Side-chain replacements in a minibinder against a Leisingera Hint domain-containing protein

The target is a Hint domain-containing protein from a Leisingera species, possibly a single domain of that protein.

Target sequence: MVLTSSGEAVPVLHVIERQVPALGSFAPVRLRAPYFGLQRDIHVAPFQRLVLSGSEVEYLFGQPAVLVPAGNLLGTGTALPGAPGSSPLITYCQAVLPDHEPLLAAGAMTESLFLGRLRRDPQRLAASLLAPLGAAALPQHRQPKFPVLRAFDAAVLAERRTA

Starting minibinder sequence: SRQAEIARTVAEIDAAVARIEEEEGDDAPAILPLPQVVAGSREVKGTGDPELDRLLQELYRLLQ

A model of the two together, with the target as the first chain:
């Protein structure tokens, strides 16, 4: 069971752990407190999306919230490259929930694993780490509720948050 | 050298990730976070791109 952004406890259907090279596009990103609601700095994968909301999001993008990949925040004041570890490999963890809902990580709203087209593509699913779980055990995640910001728009939002 | 091969493979991986992000849009995180290098194996398990999976397997081999 994990706590969602609404404070509800929901079951964690699966925890997916992945060991990848901590290099290039998979190198960790350090997100800086106090940005994004963070109570302390955290390290996340570059593909980990934050759920950002508020009046500036509504104003800039016409949406109640947006999804922002952590890697798209590098080069702003809100995120830094993570410090090198002693291992060339790093393990990232993500939760699969019954619905595609945000989770709190140190106060920041982070996206739970979105199954997307993978859930609807039997060949890709069969080739994936999810194959042993079976399609019947996987929830339906049709599409993200909110648009994903590209790097330019993510930088614009980050600049306003650090101003 | 081995370090040069690693750098080249990382650059190819970065290009493949950028391509997947452009092609898959909102679905890219479901693809990108799933690849895993299986320790002691020549296989990479993932739902991403076959090219990305091959490159990750090559990088893992170079890092052993």
């Amino acid at each position: 069971m994990v706590l969602t952004s609404s404070g509800e406890a929901v079951p964690v259907l699966h925890v997916i752990e992945r060991q990848v090279p901590a290099l290039g596009s998979f190198a960790p990103v350090r997100l800086r407190a106090p940005y994004f609601g963070l109570q302390r700095d955290i390290h996340v994968a570059p593909f980990q999306r934050l759920v950002l909301s508020g009046s500036e999001v509504e104003y800039l993008f016409g949406q109640p919230a947006v999804l922002v990949p952590a890697g798209n925040l590098l080069g702003t004041g809100t995120a830094l490259p993570g410090a090198p570890g002693s291992s060339p490999l790093i393990t990232y963890c993500q939760a699969v929930l019954p619905d595609h809902e945000p989770l709190l990580a140190a106060g920041a709203m982070t996206e739970s694993l979105f199954l997307g087209r993978l859930r609807r593509d039997p060949q890709r699913l069969a080739a994936s780490l999810l194959a042993p779980l079976g399609a019947a055990a996987l929830p339906q995640h049709r599409q993200p509720k909110f648009p994903v910001l590209r790097a330019f728009d993510a930088a614009v939002l980050a600049e306003r948050r650090t101003a | 050298s081995r370090q040069a091969e690693i750098a080249r493979t990382v650059a190819e991986i970065d290009a493949a990730v950028a391509r997947i992000e452009e092609e898959e849009g909102d679905d890219a995180p479901a693809i990108l976070p799933l690849p895993q290098v299986v320790a002691g194996s020549r296989e990479v398990k993932g739902t991403g791109d076959p090219e990305l999976d091959r490159l990750l397997q090559e990088l893992y081999r170079l890092l052993q």

Each effect reported here reflects an assessment of a predicted interface, so structures and outcomes alike are computed, not measured.

Mutant 1. L63N is predicted to be damaging relative to the starting design, which remains the current lead. Leu63, near the end of the binder's third helix, rests against the target's Pro21, Leu23 and Pro88. With asparagine there, the complex cannot be placed reliably. A polar amide probably suits this nonpolar patch poorly.

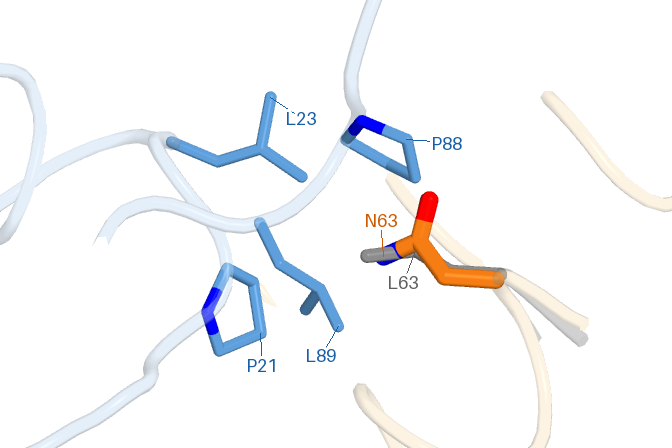
L63N beside the target's Pro21, Leu23, Pro88 and Leu89, with the old side chain in gray, the new one in orange and target residues in blue. Here and below, any dashes link polar atoms that lie close in one sampled model; a bond that most other predictions lack is treated as absent in the text.

Mutant 2. G46Y scores level with the current lead and is not kept. The binder's loop residue Gly46 only grazes the target's Ala127 and Ser128, and tyrosine merely extends this faint contact to Leu129. Elsewhere, binder Pro35 meets target Val20, while binder Asp27 loses its salt bridge to target Arg117. The ring appears to find nowhere to settle.

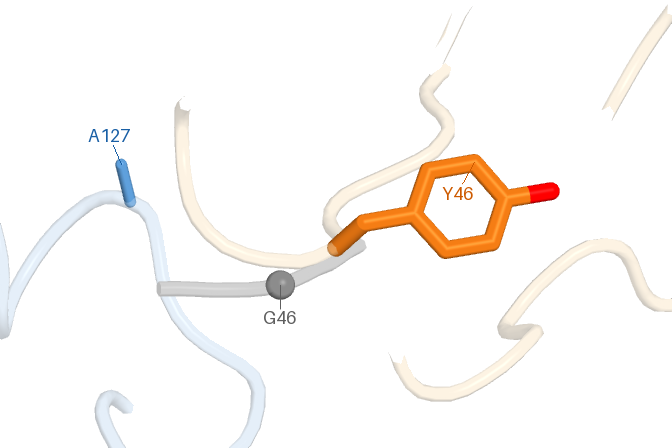
G46Y with the target's Ala127.

Mutant 3. E24M is predicted to be tolerated, with no gain, so the lead stands. Glu24, in the binder's first helix, forms salt bridges with the target's Arg117 and Arg124. Methionine instead lies against Arg124 and hydrogen-bonds to Arg117 through its own backbone. The binder's Glu23 takes over the salt bridge to Arg124, and both it and Asp27 gain hydrogen bonds to Arg117, which may offset the lost charge.

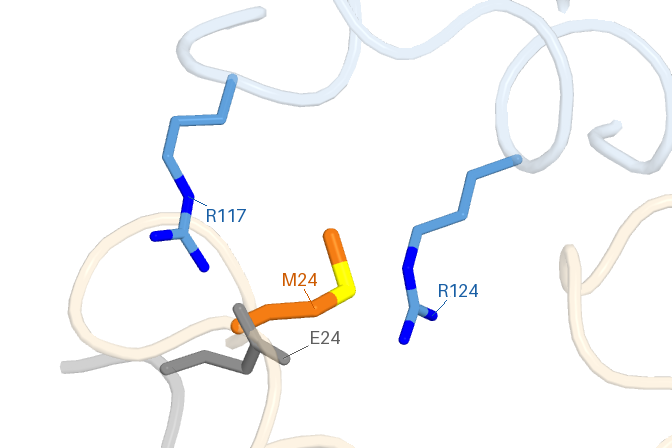
E24M with the target's Arg117 and Arg124.

Mutant 4. L63Y scores below the current lead and is dropped. In place of leucine's contacts with the target's Pro21, Leu23 and Pro88, there is again no dependable binding arrangement. Since both a small amide and a large aromatic fare poorly, the site seems to favor leucine's moderate size and aliphatic surface.

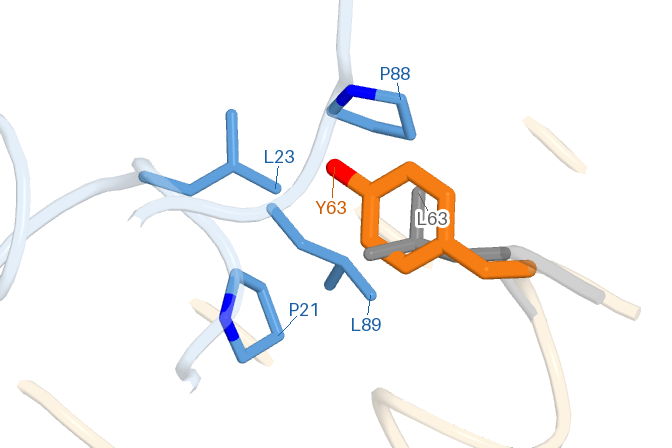
L63Y with the target's Pro21, Leu23, Pro88 and Leu89.

Mutant 5. L34F leaves the prediction essentially unchanged and is not adopted. Leu34, in the binder's second helix, leans on the target's Arg18, and phenylalanine does the same, while binder Val37 picks up target Gln19. Either side chain can presumably cover the arginine's hydrocarbon stem, so the extra bulk adds little.

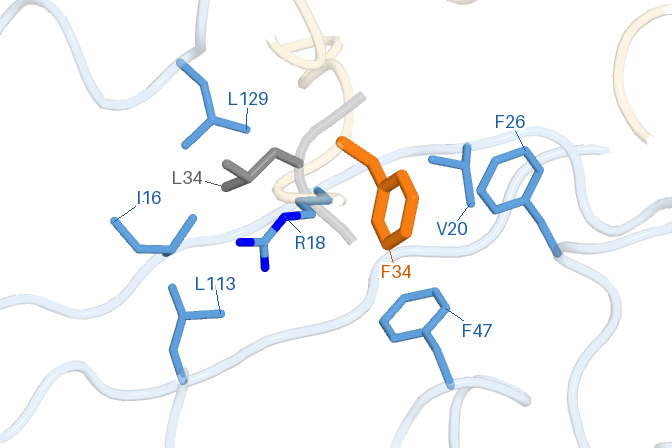
L34F with the target's Ile16, Arg18, Val20, Phe26, Phe47, Leu113 and Leu129.

Mutant 6. P33Q is predicted to be strongly advantageous and becomes the current lead. Pro33, in the binder's second helix, contacts only the target's Phe47. Glutamine keeps that contact, reaches Arg18, Gln94 and Leu113, and hydrogen-bonds to Gln94 with its side chain and to Arg18 with its backbone. The binder's Ile31, Leu32 and Gln36 also engage target Arg124, Phe47 and Arg18, respectively, although binder Asp14 leaves target Gly24. A long side chain with a polar tip probably suits this mixed surface, and removing proline frees the backbone.

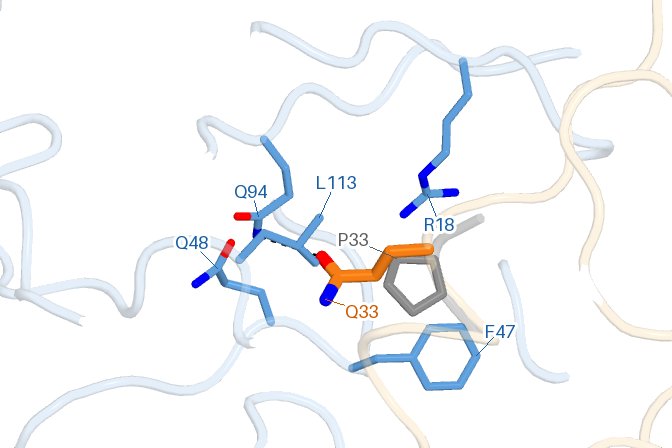
P33Q with the target's Arg18, Phe47, Gln48, Gln94 and Leu113.

Mutant 7. P35A with V44T scores far above the current lead, and both replacements are carried forward alongside Gln33. In the binder's loop, Pro35 only brushes the target's Arg18, Gln19 and Val20, whereas alanine sits against Phe26. Neither valine nor threonine at 44 touches the target consistently, but the neighboring Lys45 now contacts target Ala127 and Ser128 and hydrogen-bonds to the backbone of Ala126. The loop may be settling into a better shape, though neither replacement can be credited alone.

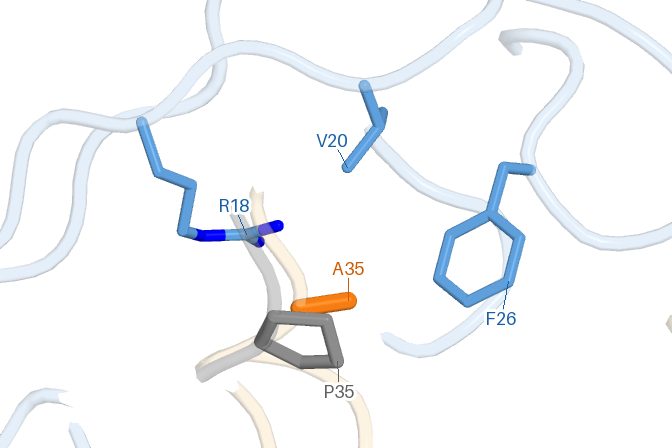
P35A with the target's Arg18, Val20 and Phe26.

Mutant 8. D27N is predicted to be tolerated, and the lead is unchanged. Asp27, in the binder's second helix, forms a salt bridge with the target's Arg117. Asparagine stays against that arginine and hydrogen-bonds to its backbone, while binder Val37 adds contact with target Gln19. A neutral polar group appears to serve as well as the charge.

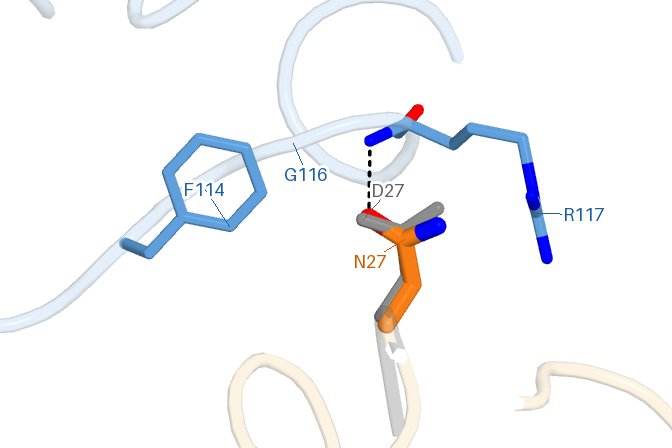
D27N with the target's Phe114, Gly116 and Arg117.

Mutant 9. L34V with G46E falls far below the current lead and is discarded. In the lead, binder Leu34 now contacts target Leu130, and binder Gly46 makes a backbone-to-backbone hydrogen bond with target Leu129. Valine takes over the bond to Leu129 and touches Leu118, Ser128 and Leu130, but Glu46 has no lasting target contact. Despite some new contacts around target Gly116 to Leu118, the binder's Val17, Ala30 and Ala35 lose target Phe47, Leu115 and Phe26, respectively. This suggests a shifted fit, for which either replacement could be responsible.

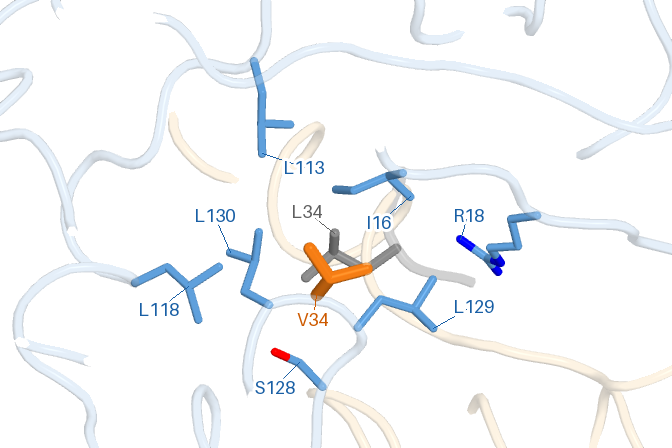
L34V with the target's Ile16, Arg18, Leu113, Leu118, Ser128, Leu129 and Leu130.

Mutant 10. A35K is predicted to be severely damaging and is not kept. The binder's Ala35 fits against the target's Phe26, while the lysine mutant yields no trustworthy placement. A long, charged side chain probably cannot be accommodated where a methyl group meets an aromatic ring.

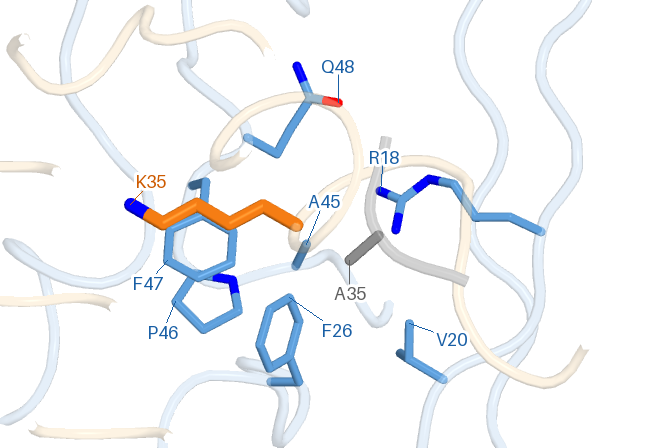
A35K, laid onto the earlier design's pose, with the target's Arg18, Val20, Phe26, Ala45, Pro46, Phe47 and Gln48.

Mutant 11. A35P with Y60F scores far below the current lead, which stays. Proline keeps alanine's contact with target Phe26 and adds Val20, while phenylalanine in the third helix meets target Leu89 just as tyrosine does. Binder Asp49 gains a salt bridge to target Arg124, but binder Lys45 loses its hydrogen bond to target Ala126. Proline may be constraining the loop, although the missing tyrosine hydroxyl cannot be ruled out.

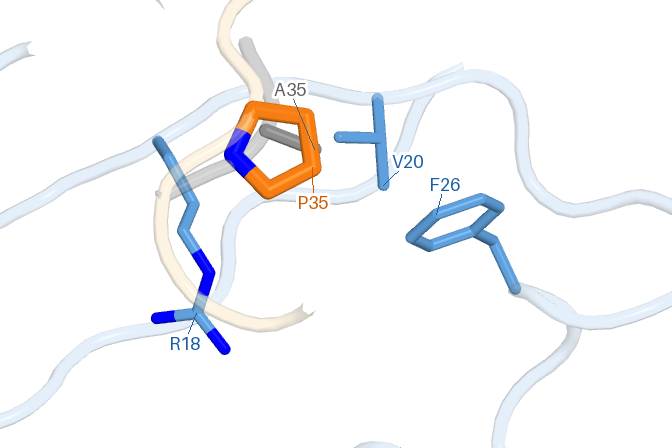
A35P with the target's Arg18, Val20 and Phe26.

Mutant 12. E24A with Q36M is predicted to be damaging, and neither is retained. Alanine gives up glutamate's salt bridges to target Arg117 and Arg124 and its backbone bond to Arg117, leaving only a glancing touch. Methionine in the loop contacts target Arg18 and Leu129, as glutamine does, but binder Gln33 loses its hydrogen bond to target Gln94. Since methionine is tolerated at 24 in the starting design, lost reach seems a likelier cause than lost charge, and Q36M may also contribute.

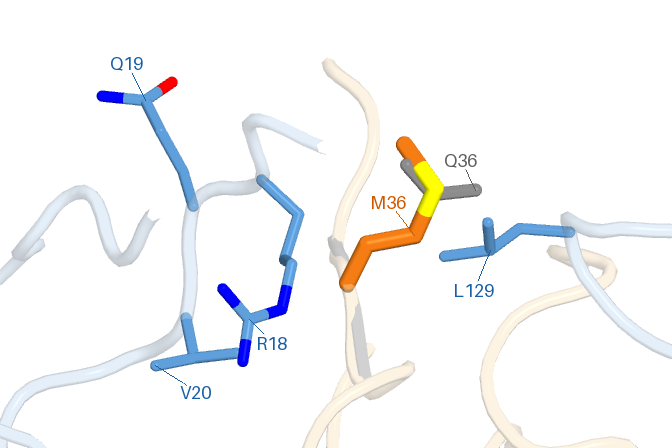
Q36M with the target's Arg18, Gln19, Val20 and Leu129.

Mutant 13. T47D scores far below the current lead and is set aside. Threonine and aspartate at this binder loop position both just skim the target's Arg124 and Ser128, so local contacts do not explain the drop. Farther away, the binder's Val17, Gln33 and Leu63 lose their links to target Phe47, Gln94 and Pro21, respectively, and gains such as a salt bridge from binder Asp26 to target Arg150 do not compensate. The effect may act through the loop's shape.

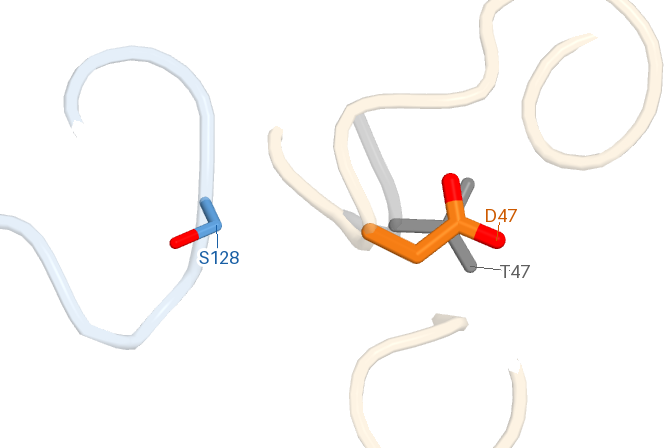
T47D with the target's Ser128.

Mutant 14. L32F is predicted to be tolerated but does not displace the lead. Leu32, in the binder's second helix, touches the target's Phe47, and phenylalanine reaches Phe26 as well. However, binder Ala30 leaves target Leu115, and binder Gln33 parts from target Gln94 while gaining a hydrogen bond to Arg18. The added aromatic contact seems to be balanced by these losses.

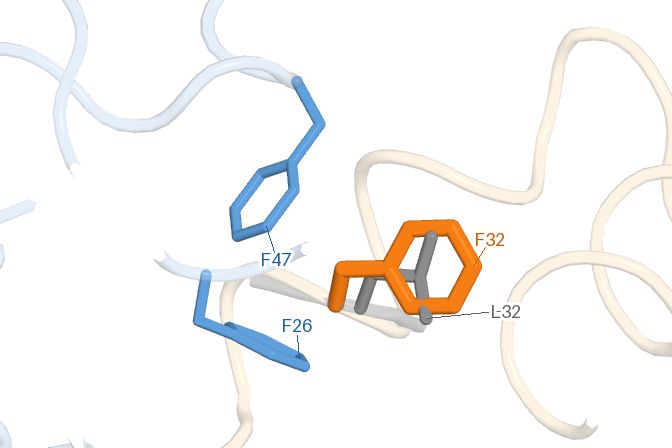
L32F with the target's Phe26 and Phe47.

Mutant 15. A35P with G46Y is predicted to be heavily damaging, so the lead holds. Proline trades alanine's contact with target Phe26 for a backbone hydrogen bond to Arg18. Tyrosine rests on target Ala127 but lacks glycine's backbone bond to Leu129. The binder's Glu24 and Ile31 also lose their salt bridge and packing, respectively, with target Arg124. Both mutants restoring Pro35 fare badly, which points toward proline without isolating it. G46Y is neutral in the starting design, but there it has no bond to Leu129 to lose.

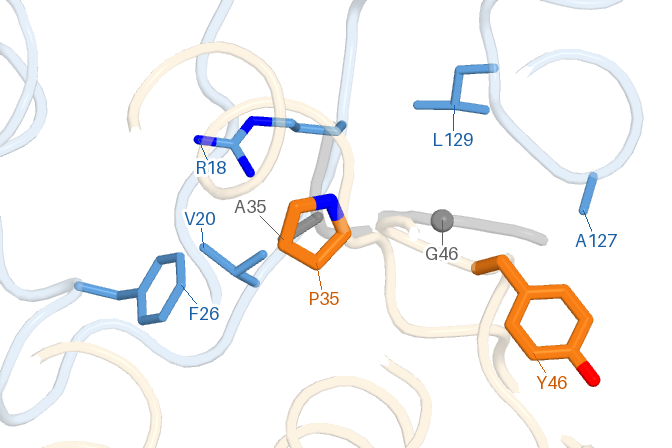
A35P and G46Y with the target's Arg18, Val20, Phe26, Ala127 and Leu129.

Mutant 16. E24Q scores on a par with the current lead and is not carried forward. Glutamine keeps the backbone hydrogen bond to target Arg117 but forfeits the salt bridges to Arg117 and Arg124, and binder Pro29 leaves target Arg49. As with methionine, the negative charge appears dispensable when a long side chain remains.

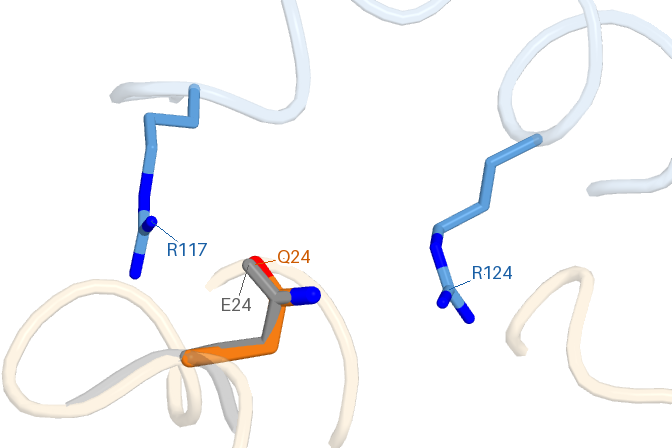
E24Q with the target's Arg117 and Arg124.

Mutant 17. P29Y scores below the current lead and is dropped. Pro29, in the binder's second helix, lies against the target's Arg49. Tyrosine keeps this contact and reaches Phe47, but binder Gln33 loses both Phe47 and Gln94. The ring probably competes for the surface that Gln33 occupies.

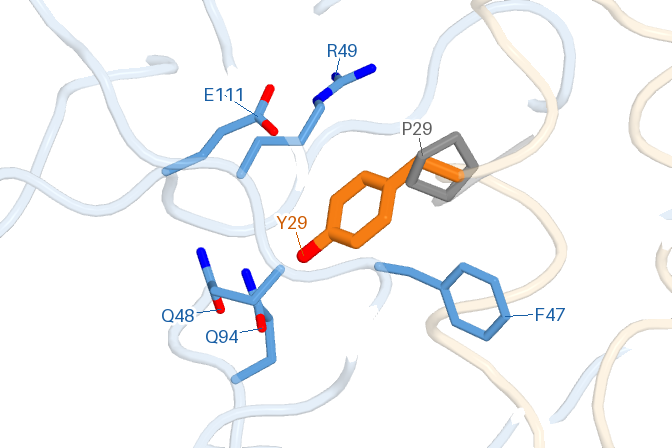
P29Y with the target's Phe47, Gln48, Arg49, Gln94 and Glu111.

Mutant 18. V37F is predicted to be highly damaging and is not adopted. The binder's loop residue Val37 pairs its backbone with that of target Gln19 and touches Pro21. Phenylalanine preserves both and spreads over Gln19, Val20 and Leu89. Meanwhile, Leu52, Leu59 and Tyr60 in the binder's third helix lose target Phe26, Leu23 and Leu89, respectively. The larger ring seems to wedge that helix away, costing more than it adds.

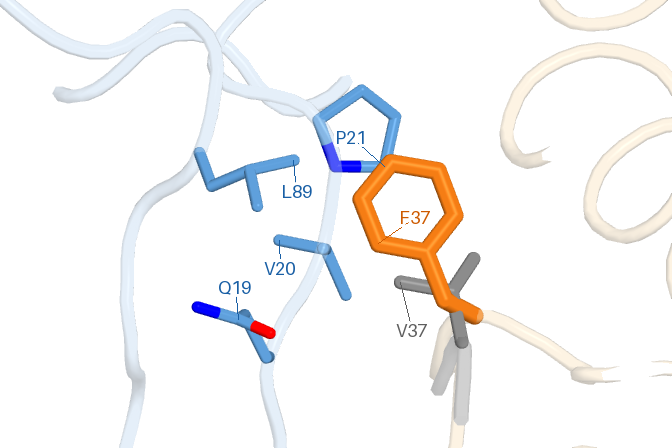
V37F with the target's Gln19, Val20, Pro21 and Leu89.

Mutant 19. L32Y with Q36H scores far below the current lead, and both are discarded. Tyrosine adds target Phe26 to leucine's contact with Phe47. Histidine keeps glutamine's contacts with target Arg18 and Leu129 and hydrogen-bonds to the backbone of Gln19. Yet binder Val17 loses target Phe26, and binder Gln33 loses its bond to target Gln94. Because phenylalanine is tolerated at 32, the tyrosine hydroxyl, the histidine or their combination is the likely cause.

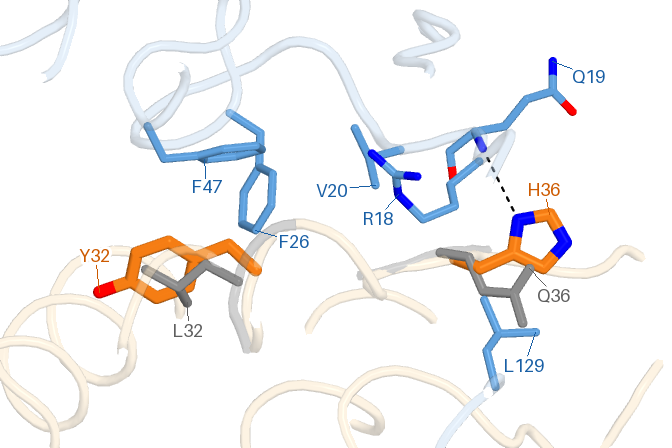
Q36H and L32Y with the target's Arg18, Gln19, Val20, Phe26, Phe47 and Leu129.

The best design overall is mutant 7, carrying P33Q, P35A and V44T. It scores far above the starting design, and its interface is predicted with confidence.

Final minibinder sequence: SRQAEIARTVAEIDAAVARIEEEEGDDAPAILQLAQVVAGSRETKGTGDPELDRLLQELYRLLQ

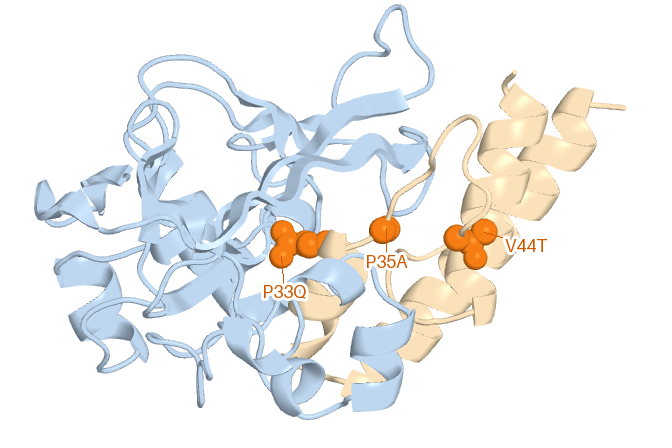
The whole final complex, with the target in pale blue, the binder in pale orange and the side chains that differ from the start as orange spheres.

The predictions favor nonpolar coverage of the target's Pro21, Leu23, Phe26, Phe47 and Pro88. The binder supplies it with Val10, Ile13 and Val17 in the first helix, Leu32 in the second, and Leu52, Leu56, Leu59 and Leu63 in the third. Of these, only 32 and 63 are varied: the former accepts phenylalanine, while the latter prefers leucine to asparagine or tyrosine.

The clearest single predicted gain is glutamine at binder position 33, which spans the target's Phe47 and Leu113 and hydrogen-bonds to Arg18 and Gln94. In the following loop, the favored combination is a small Ala35 against target Phe26, a compact Val37 paired with target Gln19, and Lys45 and Gly46 along the target's Ala126 to Leu129. Thr44 accompanies these, with its own contribution unresolved. Near the target's Arg117 and Arg124, charge can be removed from either binder position 24 or 27, although 24 may need a long side chain.

The predictions disfavor lysine and probably proline at binder position 35, aspartate at 47, and large rings at 29 and 37. Replacing Gly46 once it bonds to the target is also suspect, though tested only in pairs. Extra contacts at one position bring no predicted benefit when they pull neighboring binder residues off the target.